Target, a bacterial DUF3303 domain-containing protein: MGLVVAPVLKGMEEEWKNWILKMKGEKKKDWDELNKRYSLTRHDVWAVETPNGLMAVVLHEGPGAESFMHDVAVSDHPIDILMKENIEKCHGMDMNAPPSGPMPEKLI

Starting binder, a nanobody numbered sequentially along its chain: QVQLQESGGGLVQAGGSLRLSCAVSGITVSTTSMYWYRQAPGKQRELVAIISKKGYLDYADSAKGRFTISRDNTKNTVYLQMDNLKPEDTAVYYCNAFVKGSNYWGQGTQVTVSS

In silico complex, binder last:
């Protein structure tokens, strides 16, 4: 299982939400195919308003969940490239760089 | 110094066409993801089109089938071809790049579509 918690950059909130809604709607087949390619049985995205801004909370489950962020980072698949573009732009992350902070600890 | 300069906007009748240009300096468009946004009066800025650094394209639903993003790597320029324009397309159009954690914007070019 993989849990990702990442702030959405100020000014990118609407763009981030619109990307997620696009995956829920017109790109649903691409989303489902992505999850199958990475053996994800669950790929959930929540938006959380906090005093410090909008936070994305993402849950990956399935045989591919623990390696997913690494595996997608090196992918040249068209939808994976567009997803990485959205992640980098809206979260200010470099998908090819080491993680900038500690991963969420699962307690139970 | 990343600089983006839009041009090609103007007044056009509904059903007409315009081609917007974004002249880019300080970065190379062939290895940088480039974006077109627009903002109509009283509305939030919205994404219109993407050309990724790998050359893949994506569009907002409102733009699909009518707008085409492209680039000319020898001129370091990005284009937005807009066909079958509608009054709802009236907005300031912005070119954008995201480089090393920062967003860069042009000053925008006004597109006005009369009915």

The site spans helical target residues, including Glu15, Lys22, Pro78, Ile81, Leu82, Glu85, Glu88 and Lys89, and loop residues such as Glu26, Lys27 and Gly92 to Asp94. Every structure and outcome here comes from computer prediction, with no experiment to confirm it. Each round alters the baseline, the best design so far, which at first has no reliable placement on the target.

What does N103D do in the binder's CDR3, where Asn103 has no established partner yet? The replacement is computed to be unfavorable. The nanobody still finds no definite position, so there are no contacts to explain the result.

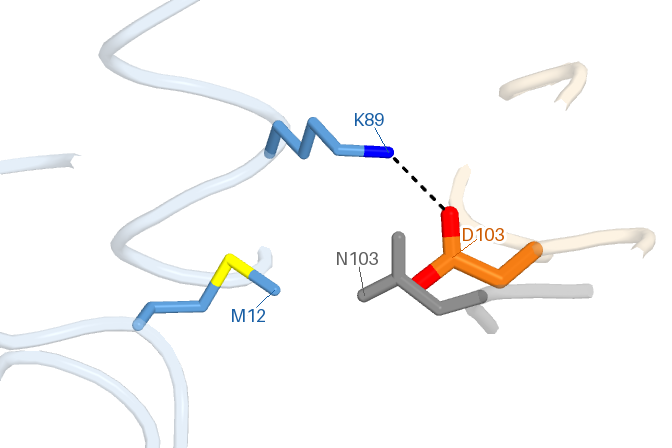
N103D near target Met12 and Lys89, with the old side chain in gray, the new in orange and target residues in blue. Here and below, any dashes link polar atoms that lie close in one sampled model; some don't hold up in repeat predictions, and the text doesn't count them.

How does Y35M fare in CDR1, where the binder's Tyr35 also lacks a known partner? It is predicted to be damaging. With a flexible methionine in place of the ring, the placement stays uncertain and the cause is unclear.

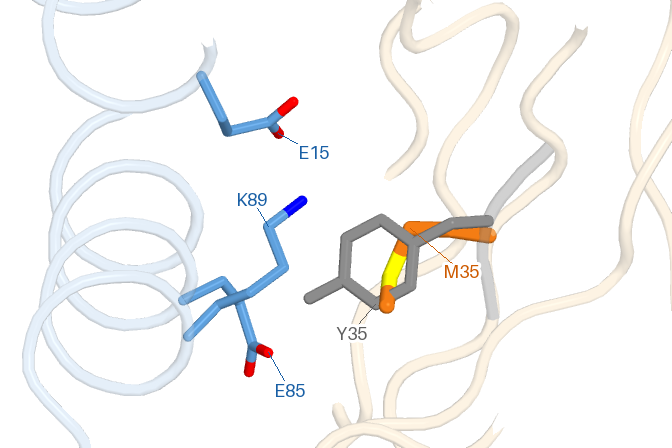
Y35M near target Glu15, Glu85 and Lys89.

What about G101L, at a CDR3 glycine with no defined contacts? This is computed to be strongly favorable and becomes the baseline. The nanobody now takes a clear position, with Leu101 against the target's Glu88, Gly92, Met93 and Asp94. Leucine probably supplies a nonpolar anchor that glycine, lacking a side chain, cannot.

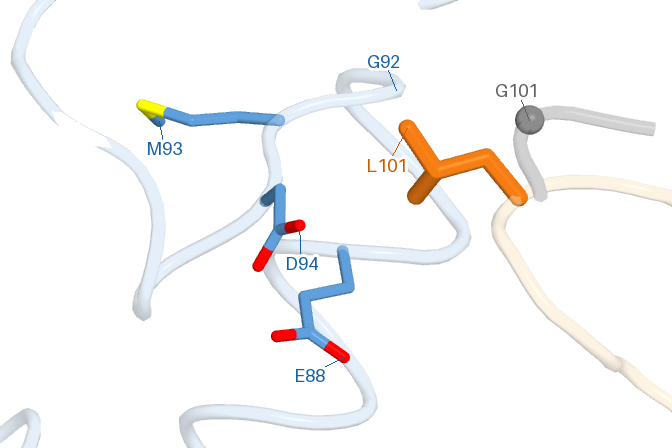
G101L with target Glu88, Gly92, Met93 and Asp94.

What follows from S52Y in CDR2, where serine only grazes the target's Ile81, Leu82 and Glu85? The prediction is severely damaging. The complex loses its defined arrangement, perhaps because the ring is too bulky so close to the helix.

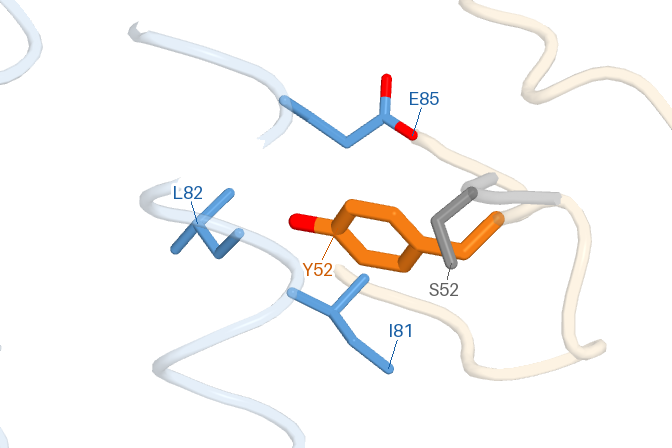
S52Y with target Ile81, Leu82 and Glu85.

How does Y35F play out, now that the binder's Tyr35 rests against target Lys89? It is computed to be very unfavorable, leaving no trustworthy placement. Only a hydroxyl is removed, which suggests that this group matters, though the tyrosine's contacts do not show how.

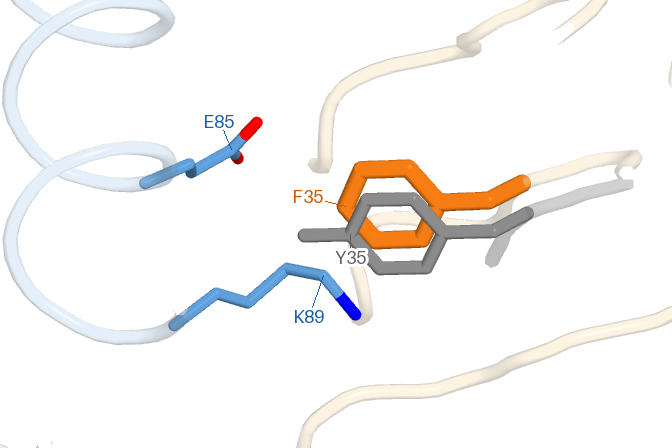
Y35F with target Glu85 and Lys89.

What happens with F98K in CDR3, where phenylalanine lies against the target's Glu88 and Lys89? The replacement is predicted to be highly damaging, and the docking becomes uncertain. Lysine could in principle pair with Glu88, but it gives up a broad nonpolar face and may repel Lys89.

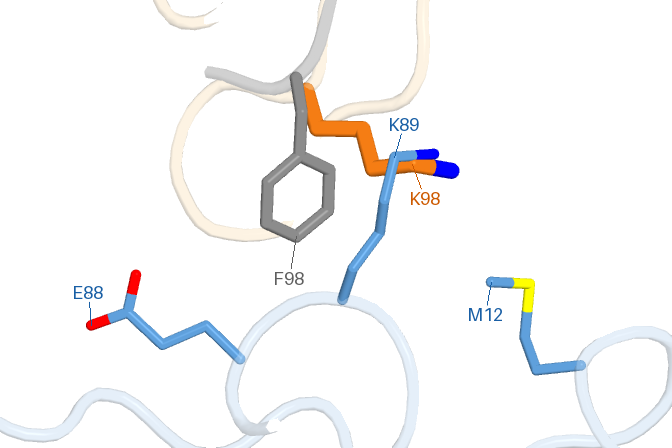
F98K laid onto the earlier design's pose, with target Met12, Glu88 and Lys89.

What does L101W make of leucine's contacts with target Glu88 and Gly92 to Asp94? It is computed to be sharply unfavorable. No dependable complex emerges, so this spot likely accommodates a medium-sized hydrophobic group better than a rigid double ring.

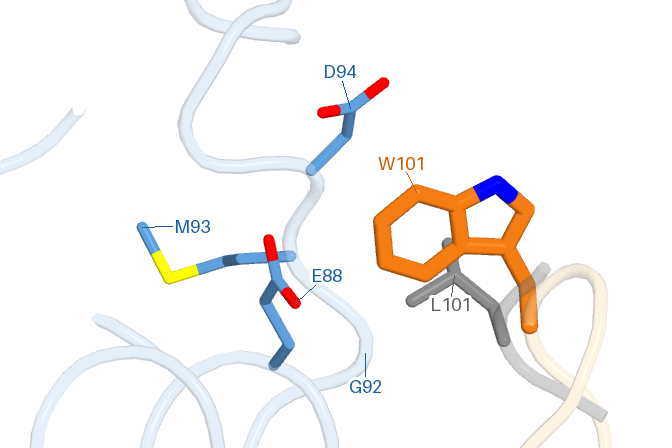
L101W with target Glu88, Gly92, Met93 and Asp94.

How about Y56F, at a CDR2 tyrosine touching the target's Pro78 and Leu82? This is predicted to be very damaging. Phenylalanine keeps Pro78 and trades Leu82 for Ile81. That small shift hardly explains so large a loss, and any role for the hydroxyl is conjecture.

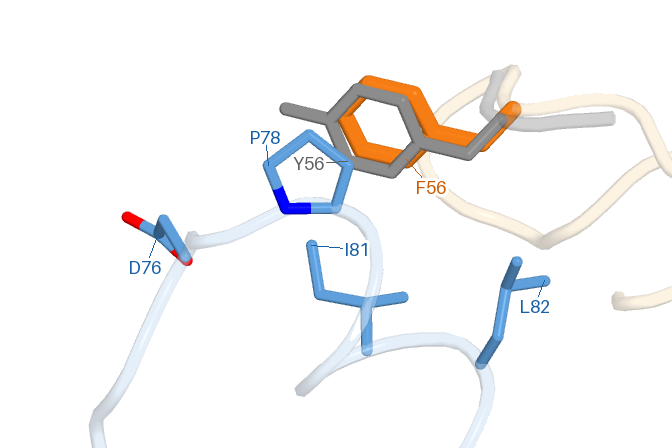
Y56F with target Asp76, Pro78, Ile81 and Leu82.

What comes of S33R in CDR1, where serine hydrogen-bonds to target Glu85? It is computed to be favorable and joins Leu101 in the baseline. Arg33 lies along Glu85 and Glu88 and forms a salt bridge with the latter. A long, positive side chain seems well matched to this acidic face of the helix.

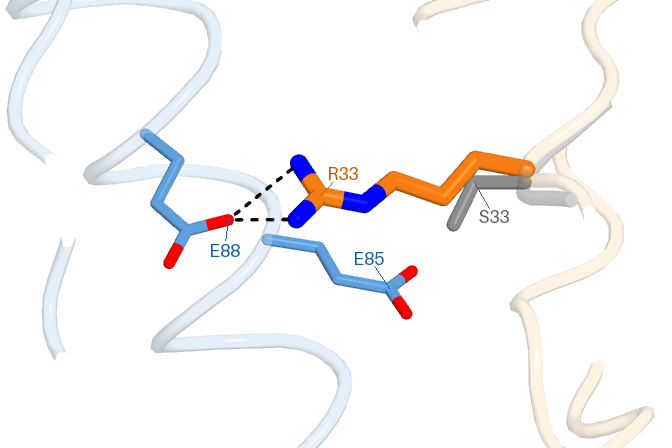
S33R with target Glu85 and Glu88.

How does S52I fare at the serine that brushes target Ile81, Leu82 and Glu85? The replacement is predicted to be severely damaging. Isoleucine presses on all three, and the binder's Leu101 regains contact with Glu88. However, binder Lys53 loses its backbone hydrogen bond to Glu85 and binder Lys54 leaves Ile81, suggesting that the bulk displaces CDR2.

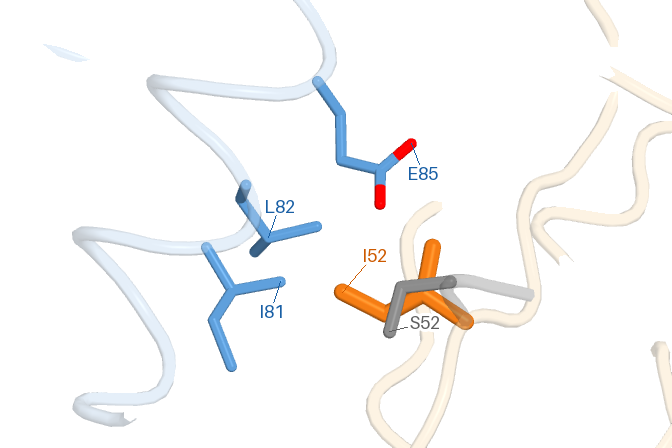
S52I with target Ile81, Leu82 and Glu85.

What does K53S change at a CDR2 lysine that bonds to target Glu85 through its backbone? It is predicted to be advantageous and is carried forward. Ser53 keeps that bond and adds another through its hydroxyl, the likely source of the gain. Elsewhere in the binder, Leu101 picks up target Met93, while Arg33 sits less snugly on Glu88 but retains the salt bridge.

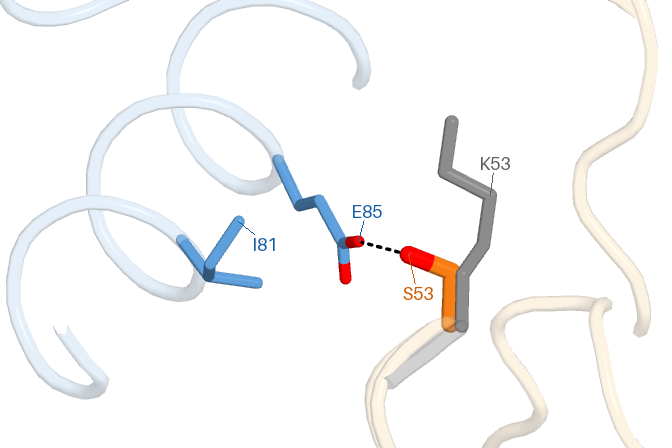
K53S with target Ile81 and Glu85.

And S53G, at the serine now bonded to target Glu85 by both backbone and side chain? This is computed to be unfavorable. Only the backbone bond survives, supporting the idea that the hydroxyl contributes.

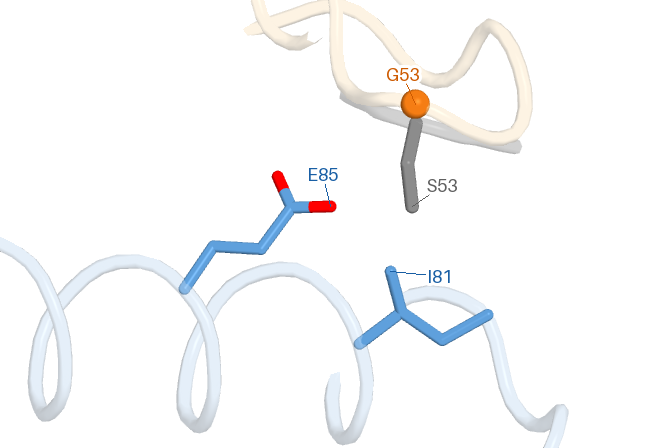
S53G with target Ile81 and Glu85.

What does S52Y do on the current baseline, where serine still skims target Ile81, Leu82 and Glu85? It is again predicted to be heavily damaging. This time the tyrosine has a defined position, meeting Leu82 and Glu85 and hydrogen-bonding to Asn86. But binder Tyr56 shifts from Ile81 to Ile79, and binder Asp58 leaves Leu82. As with isoleucine, the extra contacts appear to come at the neighbors' expense.

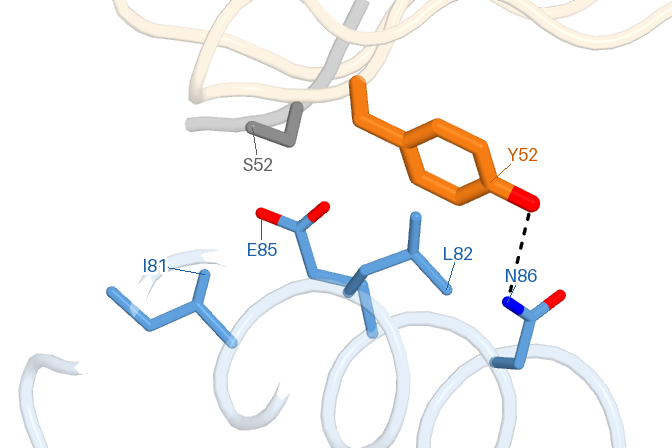
S52Y with target Ile81, Leu82, Glu85 and Asn86.

How does R33S turn out, given that arginine touches target Glu85 and pairs with Glu88? The reversal is computed to be strongly unfavorable. Serine recovers its hydrogen bond to Glu85, which apparently cannot make up for the lost salt bridge.

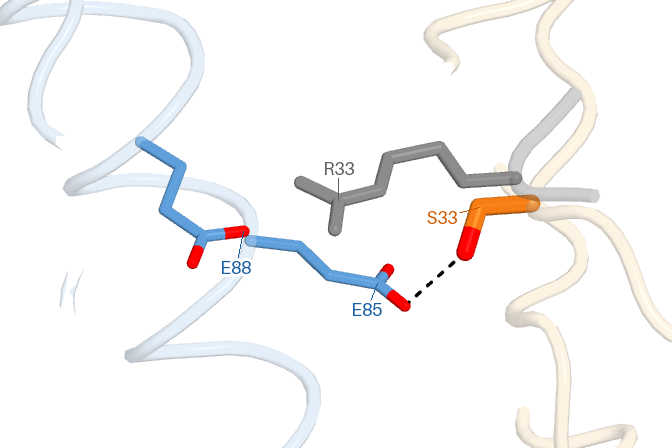
R33S with target Glu85 and Glu88.

What about N96H in CDR3, where asparagine hydrogen-bonds to target Lys89? It is predicted to be highly damaging. Histidine touches the lysine without bonding to it, and the binder's Asn103 loses its own bond to Lys89. The ring probably disturbs a close-fitting polar network.

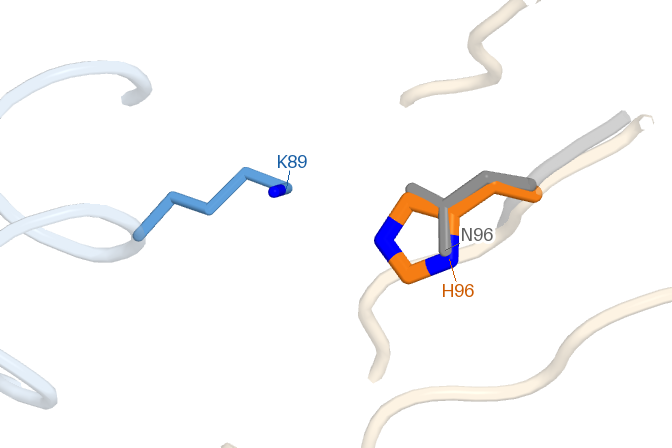
N96H with target Lys89.

What results from F98T, at the ring lying over target Glu88 and Lys89? This is computed to be very unfavorable. Threonine hydrogen-bonds to Lys89, but the binder's Tyr37 drops from a hydrogen bond to simple contact with that lysine, and binder Asp58 leaves Leu82. Together with F98K, this suggests that a polar group is a poor substitute for the aromatic surface.

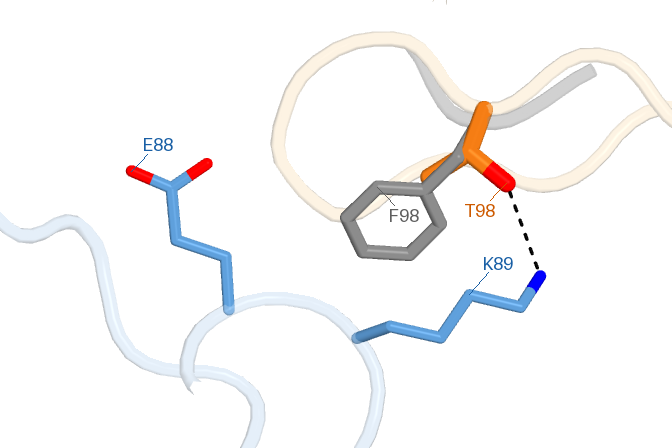
F98T with target Glu88 and Lys89.

How does L101G fare, with leucine now against target Gly92, Met93 and Asp94? It is predicted to be damaging. Glycine makes no lasting contact, although binder Tyr37 settles against Lys89. The complex keeps a defined arrangement, perhaps because Arg33 and Ser53 now help hold it.

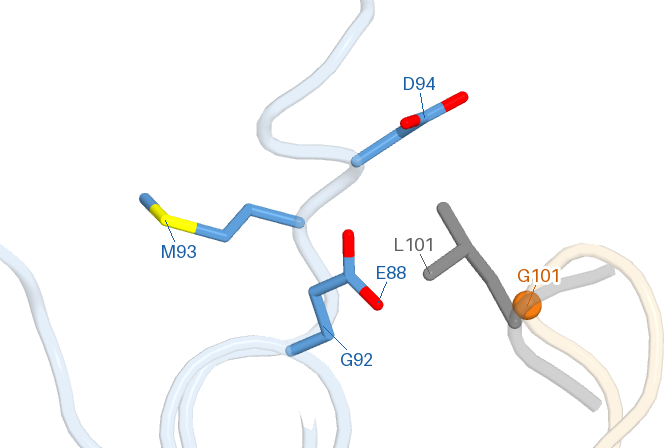
L101G with target Glu88, Gly92, Met93 and Asp94.

What does K54N do in CDR2, where lysine leans on target Ile81? The replacement is computed to be sharply unfavorable. Asparagine still touches Ile81, while binder Tyr56 moves from Ile81 to Ile79 and bonds to Lys27, and binder Tyr37 gains contact with Lys89. The contacts give no clear cause, though losing a positive charge near target Asp76 may play a part.

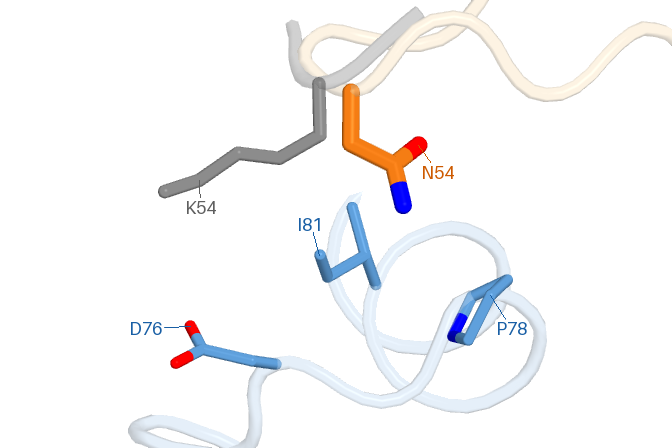
K54N with target Asp76, Pro78 and Ile81.

The best design overall carries G101L, S33R and K53S, and its predicted interface is well defined and far better than that of the start.

Final binder: QVQLQESGGGLVQAGGSLRLSCAVSGITVSTTRMYWYRQAPGKQRELVAIISSKGYLDYADSAKGRFTISRDNTKNTVYLQMDNLKPEDTAVYYCNAFVKLSNYWGQGTQVTVSS

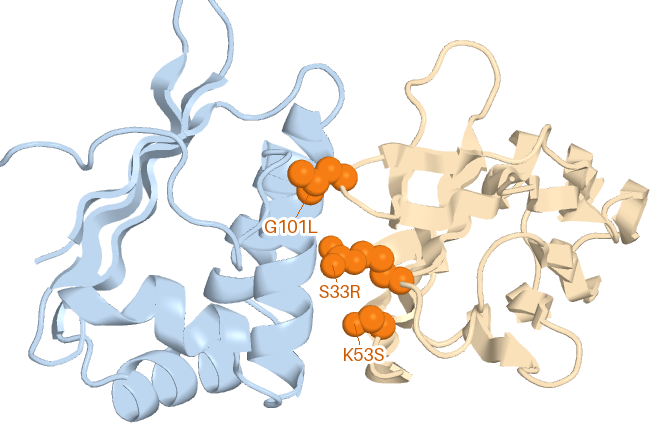
The final complex, with the target in pale blue, the binder in pale orange and the side chains that differ from the start as orange spheres.

What does this target want from a binder? The predictions favor a medium-sized hydrophobic residue, leucine, at binder position 101 against the target's Gly92 to Asp94 loop. Along the acidic helix face, they favor arginine at 33 to pair with Glu88 and serine at 53 to bond with Glu85. Target Lys89 is best served by the rings of binder Tyr35 and Phe98 and by hydrogen bonds from Asn96, Asn103 and framework Tyr37. Binder Lys54 and Tyr56 cover the patch formed by target Pro78 and Ile81. Salt bridges from binder Asp58 to target Lys22 and Lys27, and from binder Lys64 to target Glu26, extend the modelled interface, though no round varies those residues.

In the binder, the predictions argue against bulk at 52, tryptophan or glycine at 101, histidine at 96, polar replacements at 98, asparagine at 54 and removing the hydroxyl at 35, 53 or 56. They favor new contacts that leave the neighboring hydrogen bonds in place.